The target, an acyltransferase from Bacteroidales (possibly one domain of it): MKLYQYIKPFFTSYLLNYFISYIPFWGVRKFFYKIVGIHLDTRSILDMGCYFIAPHKLTIGKYTHINRKCMLDARGYIKIGNNVSISHQVTLCSASHDFQSPTFDYISAPIIIEDNVWIGLNATILQGVTIREGCIIAAGSIVTKETEPYGVYAGIPAKKISTRNKNIQYNCTKFAYYRNFRKPYFK

The starting binder, a nanobody of 121 residues: QVQLVESGGGSVQAGGSLRLSCAASGVTDSIYSMGWFRQAPGKQREFVAAIRPNSGRTYYADSVKGRFTITRDNAKNTMYLQMDSLKPEDTAVYYCNAYLFDSDKRLGEYWGQGTQVTVSS

Predicted starting complex, target first:
């Protein structure tokens, strides 16, 4: 058994999640997130207190803002697109066990969050779920199945309750720059 | 290198049919998902359809449900979009999109170059 297989989980379980994620300066957190293998576009921002499992399997596009204390379990891979807003305390859990397995077999499947998605606070996204472009996931919802583009989903389990206006004219990271001690781009 | 190559685009009269193909080459591990997007001039790119190779599950935009059918040939890493009952508003450049695992077991998103579909009244 290779030593790195024993030591690496220790670093991600303790140093990354309980020290690095609480460093208040985004530039410093970003530097360490890239070192631990998160594929992060520099124009995206993760707020303090996020918890990671398998960060090297996490990919985040541009102009995406992930708010405080999100749980990002990427053991089954997580791919987050562009201009995605993920609110406080959202859980992305890409791993589980097969409830039909008499031996509690491990399963995992990718979570894919496409462009312009907005996920409300305390929502949970389960393994194998694709949240299609432009969707809104209401606060506190548990998403267990794939969504339709520009759908508004709510509940436990989440169901489509409405359709969103396709005319998206915001950039999720614009206001996050102010909160993370960075000047916005001036025109 | 992973390449997605679209074919089958062209011009057709309203009510006609076209079949688009997307062949994936350079795949080093596995295909997780394949799909089609389209972009009309001056409009945002929009989702059309997707398929999961493992389960065969398909997903369609509301605007194309009942008219378009997505299928795949796993042996050739090729996806097809059968477009029936075409309307002038279906005129767009159609792009193949795929989520693939590479040799490093990383999930990546790939796009084709696009193929023009023109539906005249």

The site combined strand residues of the target, including K79, I112 and T130, with loop residues such as H39, Y77, P110, E114, R132 and E146. Numbering runs sequentially along each chain and follows no antibody scheme. Every structure here was predicted, and every statement about binding was inferred from those predictions, with nothing measured.

In the starting model, the binder's Y32 (CDR1) and its Y99, F101, K105 and L107 (CDR3) covered a patch formed by target Y77, K79, P110 and I112, while binder R106 reached target H39 and H56. From CDR2, R52 and Y59 met target E146, and framework F47 rested against target R132 and P149. Each mutant was made from the best design so far, called the parent, and compared with it. All mutations were in the binder.

A50→Q, in CDR2, left computed binding about where it was. The alanine had only grazed target R132, and the longer glutamine brushed both R132 and E146 without forming a hydrogen bond to either. A close approach between the positive charges of binder R52 and target R132 disappeared, to no evident benefit. The starting design remained the parent.

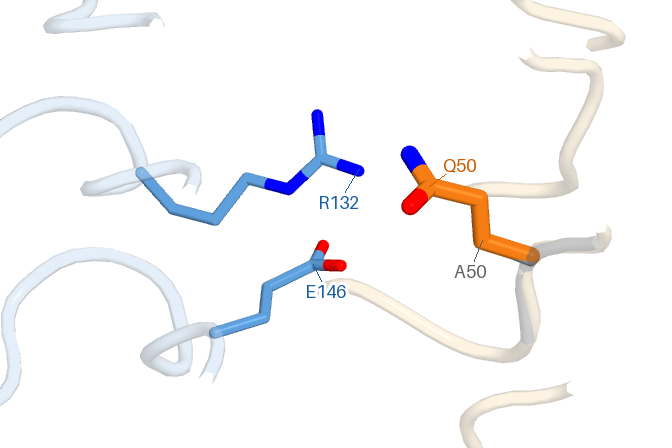
A50→Q near target R132 and E146, with the old binder laid onto the new pose; in the close-ups the old side chain is gray, the new one orange and the target's residues blue. Throughout, dashed lines are the polar contacts of just the one model drawn; a bond that most other predictions lack is treated as absent in the text.

Y32→L + R52→N was predicted to weaken binding. In the parent, Y32 lay against target P110 and I112, while R52 donated a hydrogen bond to target T130 and formed a salt bridge with E146. Asparagine is shorter than arginine and uncharged, so it could not have kept that salt bridge, and leucine lacks the flat face of a ring. The mutant could not be placed reliably on the target, and either mutation could have been responsible. Neither was kept.

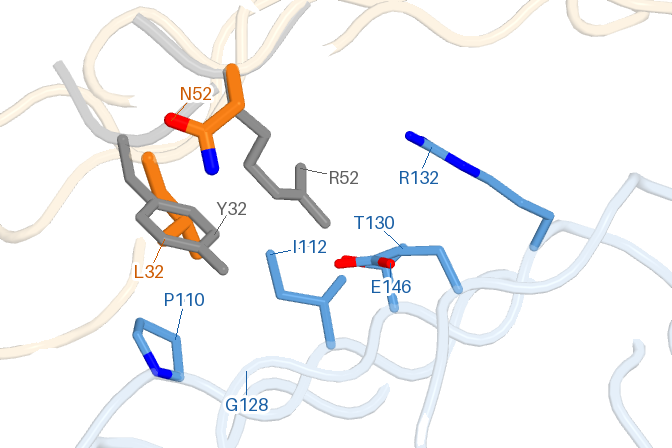
Y32→L + R52→N overlaid on the parent's pose, with target P110, I112, T130 and E146.

A predicted loss followed from F101→V + K105→V + L107→E, all in CDR3. F101 had packed against target Y77 and P110, K105 had lain along Y77 with a backbone hydrogen bond, and L107 had covered P110 and I112. No dependable pose emerged for the mutant. A carboxylate at 107 would plausibly be costly against nonpolar surface, where it must shed water, but its effect could not be separated from those of the two valines. The parent stayed.

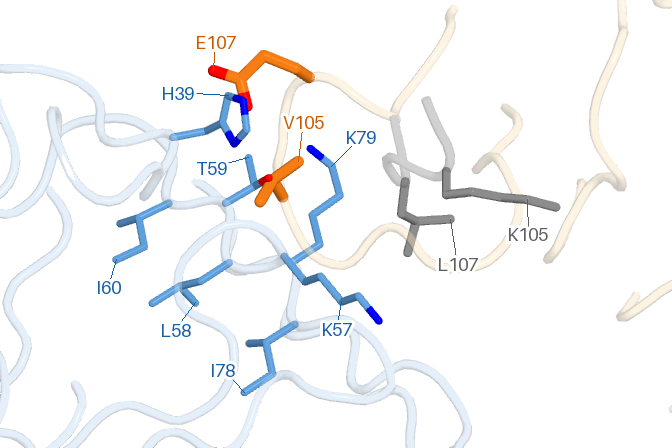
K105→V and L107→E superimposed on the parent's pose, near target H39, T59 and K79.

With Y32→A alone, computed binding hardly moved. This removed the ring that had touched target P110 and I112, which suggests that the ring contributed little at this stage. The inference is uncertain, because the mutant's pose was unreliable and its contacts could not explain the result. The alanine was not adopted.

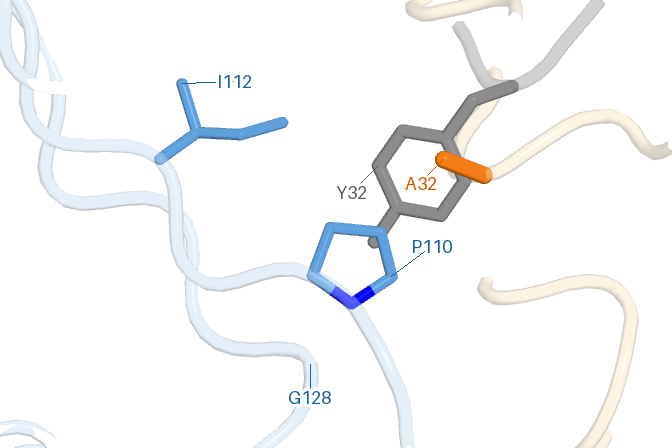
Y32→A beside target P110, I112 and G128.

E109→R, in CDR3, gave a predicted gain. The glutamate had made only glancing contact with target K79, whereas the arginine formed a salt bridge with target E114. Reversing the charge probably helped by giving this position a partner that a long, positive side chain could reach. Elsewhere, binder R106 traded its hydrogen bond to target H39 for one to the backbone of G37, and binder R52 was no longer close to target R132. This mutant became the parent.

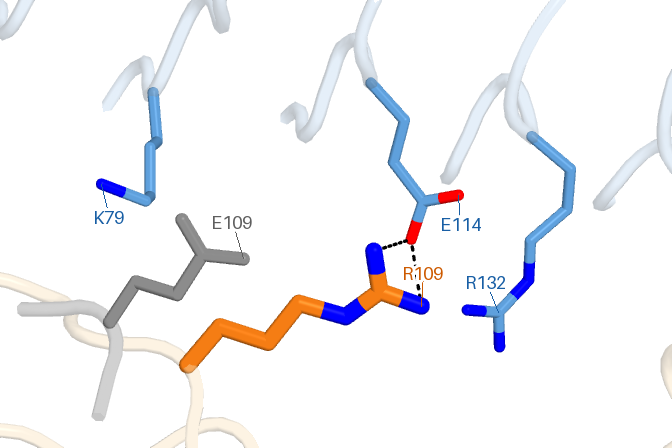
E109→R with target K79, E114 and R132.

Computed binding went down sharply with Y59→F + R109→Y. Y59, in CDR2, had been resting against target E146, and phenylalanine kept its ring while removing the hydroxyl. Tyrosine at 109 gave up the charge that had just paired with target E114. That lost salt bridge may have contributed, but the mutations were not tested separately and the mutant had no trustworthy pose. Both were discarded.

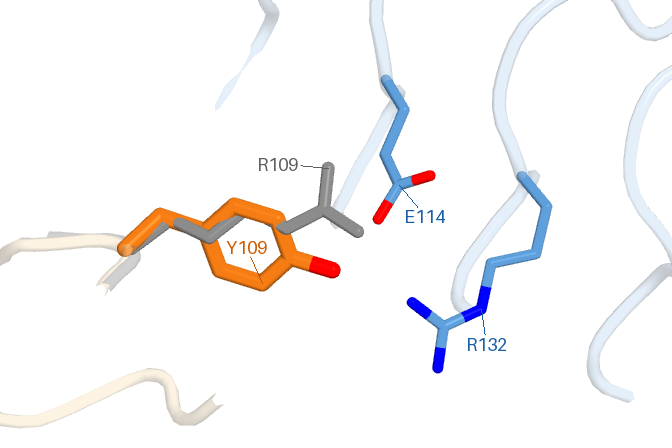
R109→Y laid onto the parent's pose, near target E114 and R132.

A50→K + R106→K + G108→N brought a large predicted loss. In the parent, A50 sat at the edge of target R132, R106 hydrogen-bonded to the backbone of target G37 and H56, and G108 lightly touched target K79. Lysine at 50 could have brought two positive charges together, and lysine at 106 lacks the broad guanidinium group that lets arginine bridge several acceptors. Replacing glycine also restricts the shapes a loop can take. With no reliable pose, these remained possibilities, and the parent was unchanged.

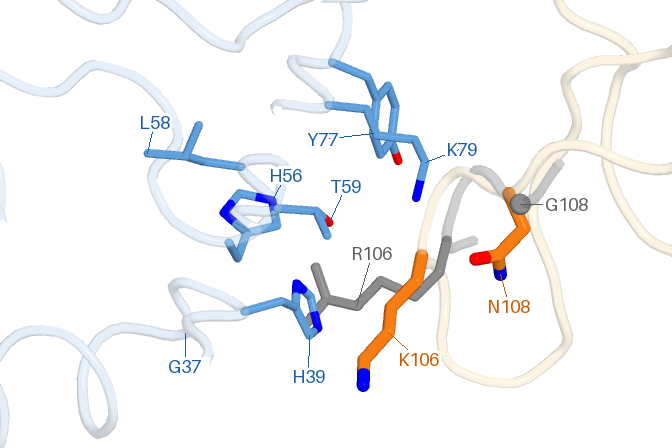
R106→K and G108→N among target G37, H39, H56, Y77 and K79.

R52→N + K105→R + R106→E was predicted to weaken binding greatly. It removed the arginine that held target T130 and E146, and at 106 it put an acid where an arginine had donated hydrogen bonds to the target's backbone. A carboxylate cannot donate such bonds to carbonyl oxygens. K105→R was the mildest change chemically, at a position that by then only skimmed target Y77. The model settled on no convincing pose, so the loss could not be assigned to one mutation, and none was kept.

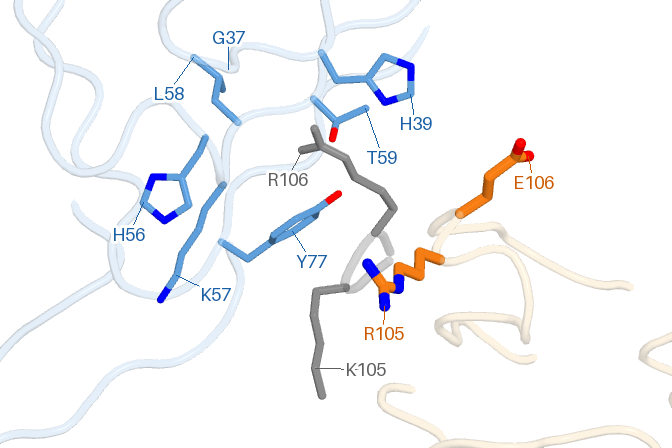
K105→R and R106→E overlaid on the parent's pose, with target G37, H39, H56 and Y77.

R52→I, on its own, sent computed binding far down. Isoleucine can offer neither the hydrogen bond to target T130 nor the salt bridge with E146, and the mutant lacked a credible pose. As a single mutation, it showed that position 52 mattered in the predictions. Taken with the two mutants containing N52, it suggested that this polar, acidic spot called for a long, positively charged donor. R52 stayed.

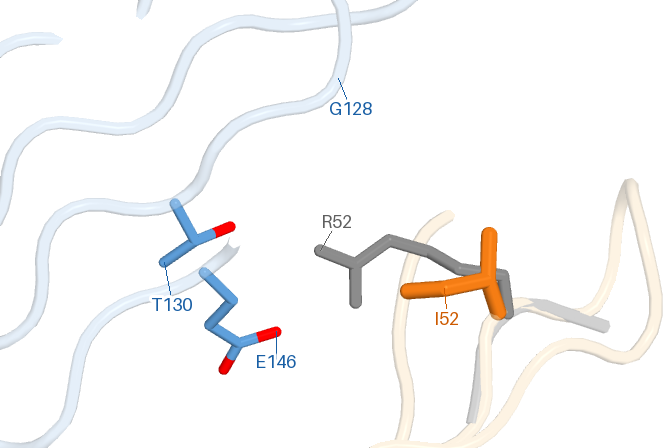
R52→I placed on the parent's pose, beside target G128, T130 and E146.

L107→I + G108→E + R109→K made no appreciable difference to computed binding. Isoleucine kept the leucine's packing on target K79 and P110 and exchanged I112 for Y77. E108 formed a salt bridge with target K79, which the glycine had merely grazed, while K109 only just reached target E114 and lost the salt bridge that arginine had made. One ion pair gained and another lost may have cancelled out. The parent was retained.

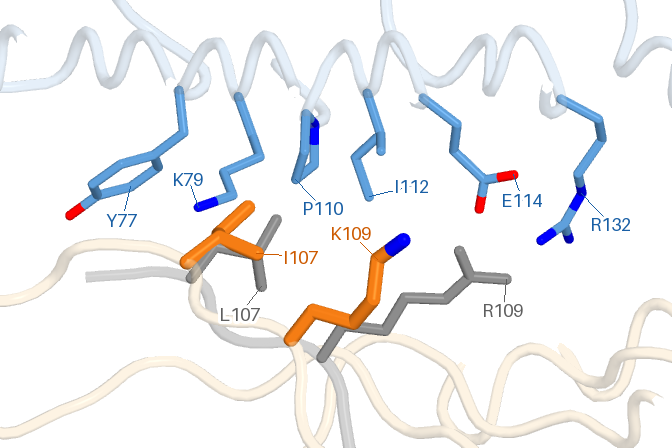
L107→I and R109→K with target Y77, K79, P110, I112 and E114.

S33→E + F101→V produced a large predicted gain. S33, in CDR1, had made no lasting contact, and the glutamate reached target R132 to form a salt bridge. V101 packed against target Y77 as the phenylalanine had, so an aromatic ring appeared unnecessary there. Binder R106 lost its hydrogen bonds to the backbone of target G37 and H56, which showed that the design could advance without them. The new ion pair was the likelier source of the gain, although this mutant alone could not establish that. Both mutations were carried forward.

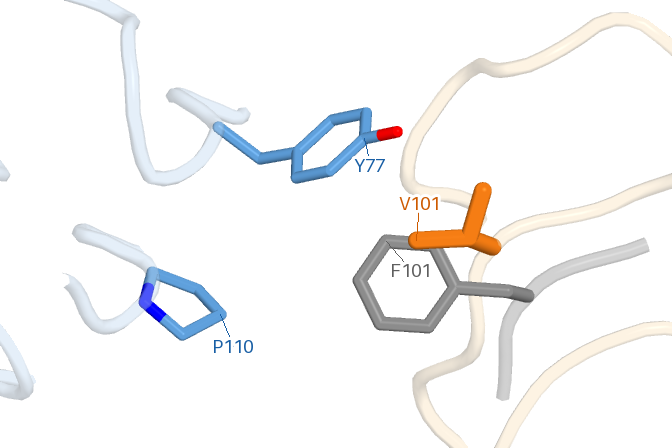
F101→V next to target Y77 and P110.

Computed binding went up with R52→K + D104→R + G108→E. K52 preserved the arginine's hydrogen bonds to target T130 and the backbone of G128, along with the salt bridge to E146, and it avoided the close approach to target R132 that R52 made in this parent. E108 again paired with target K79. Position 104, in CDR3, had no steady contact as either residue, so the contacts offered no role for it. Elsewhere, binder E33 gained a hydrogen bond to target T130 and F47 picked up packing on R132, while binder L107 left target I112. Better charge matching probably helped, though no single mutation could be credited. All three entered the parent.

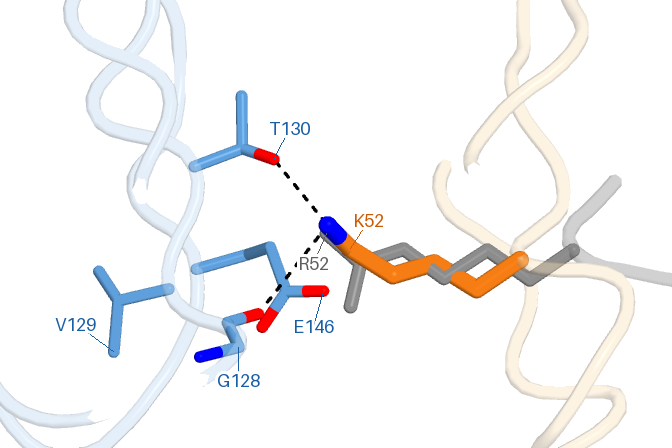
R52→K with target G128, V129, T130 and E146.

Y32→F + Y59→G was predicted to strengthen binding. F32 lay against target P110 just as the tyrosine had, suggesting that the hydroxyl was dispensable. Glycine at 59 gave up the packing on target E146, but binder R57, also in CDR2, now formed a salt bridge with that glutamate, and binder E33 no longer sat close to its like charge. Removing the bulky ring may have made room for R57, though the two mutations were not separated. The pair was kept.

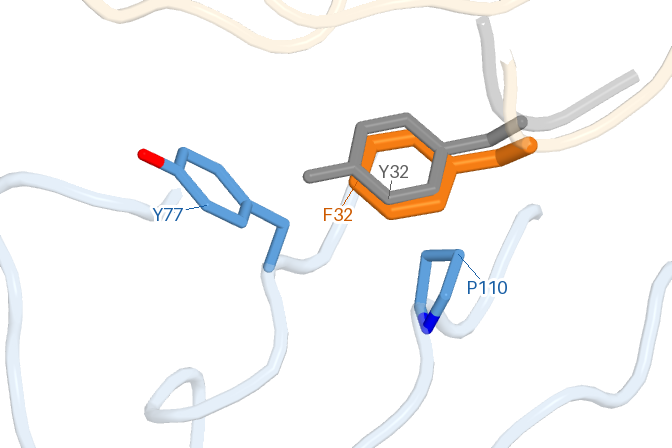
Y32→F beside target Y77 and P110.

The reversion E33→S caused a large predicted loss. The glutamate had made a salt bridge with target R132 and a hydrogen bond to T130, whereas the short, neutral serine only brushed R132. Those interactions evidently outweighed the cost of placing E33 near the like charge of target E114. This single mutation isolated the value of E33 and supported the idea that it had driven the earlier gain alongside V101. The parent kept its glutamate.

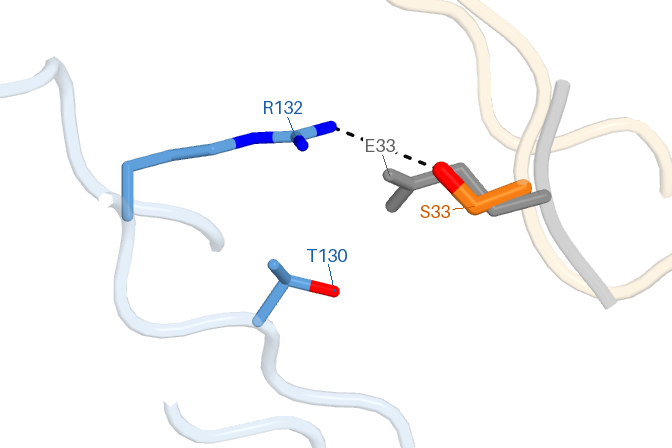
E33→S with target T130 and R132.

With R57→S + Y99→H + L107→R, computed binding fell steeply. R57 had paired with target E146, Y99 had packed on target K79 and I112 while hydrogen-bonding to E114, and L107 had rested on target Y77 and K79. Serine removed a charge, histidine shortened the reach of the ring, and arginine would have put a positive charge beside the target's lysine. Any of these could have hurt, and no reliable pose was available to distinguish them. The mutant was set aside.

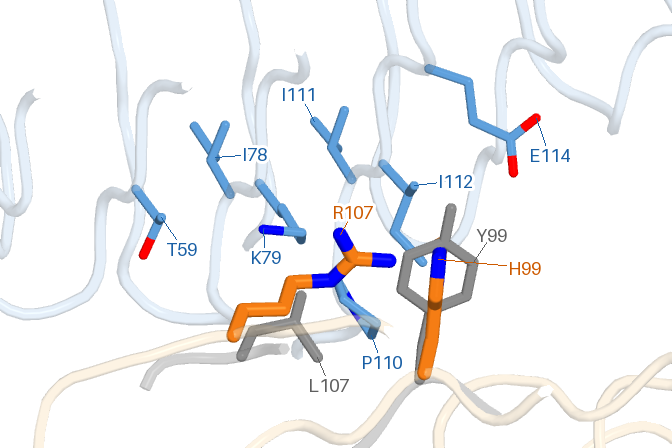
Y99→H and L107→R superimposed on the parent's pose, near target K79, P110, I112 and E114.

The best design overall therefore carried Y32→F + S33→E + R52→K + Y59→G + F101→V + D104→R + G108→E + E109→R. It showed a large predicted gain over the start, and its interface was modelled with confidence.

Its sequence: QVQLVESGGGSVQAGGSLRLSCAASGVTDSIFEMGWFRQAPGKQREFVAAIKPNSGRTGYADSVKGRFTITRDNAKNTMYLQMDSLKPEDTAVYYCNAYLVDSRKRLERYWGQGTQVTVSS

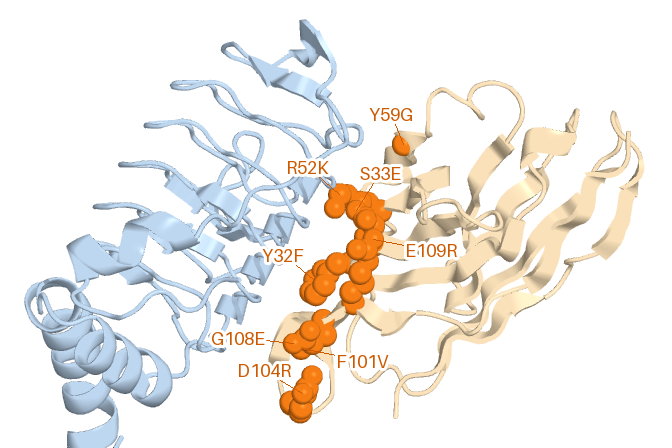
The whole final complex, with the target in pale blue, the binder in pale orange and the side chains that differ from the start as orange spheres.

Against this target, the predictions favored a binder that matched the site's scattered charges one by one. The firmest evidence came from single mutations, which supported a glutamate at binder position 33 for target R132 and T130, a long positive donor at 52 for target G128, T130 and E146, and an arginine at 109 for target E114. Lysine served at 52, but did not hold the salt bridge at 109. Binder E108 with target K79 and binder R57 with target E146 extended the pattern, although both pairings arose in combined mutants, the latter with glycine at 59.

Around these charges, the favored design kept aromatic or aliphatic side chains in contact with the target: F32 on target P110, Y99 on target K79 and I112, V101 and L107 on target Y77, and F47 on target R132 and P149. Binder R106 met target H39, and framework K65 paired with target E148. The predictions argued most clearly against a nonpolar residue at 52 and against giving up the acid at 33. More tentatively, since the evidence came from combined mutants, they disfavored asparagine at 52, either charge at 107, and replacing R106.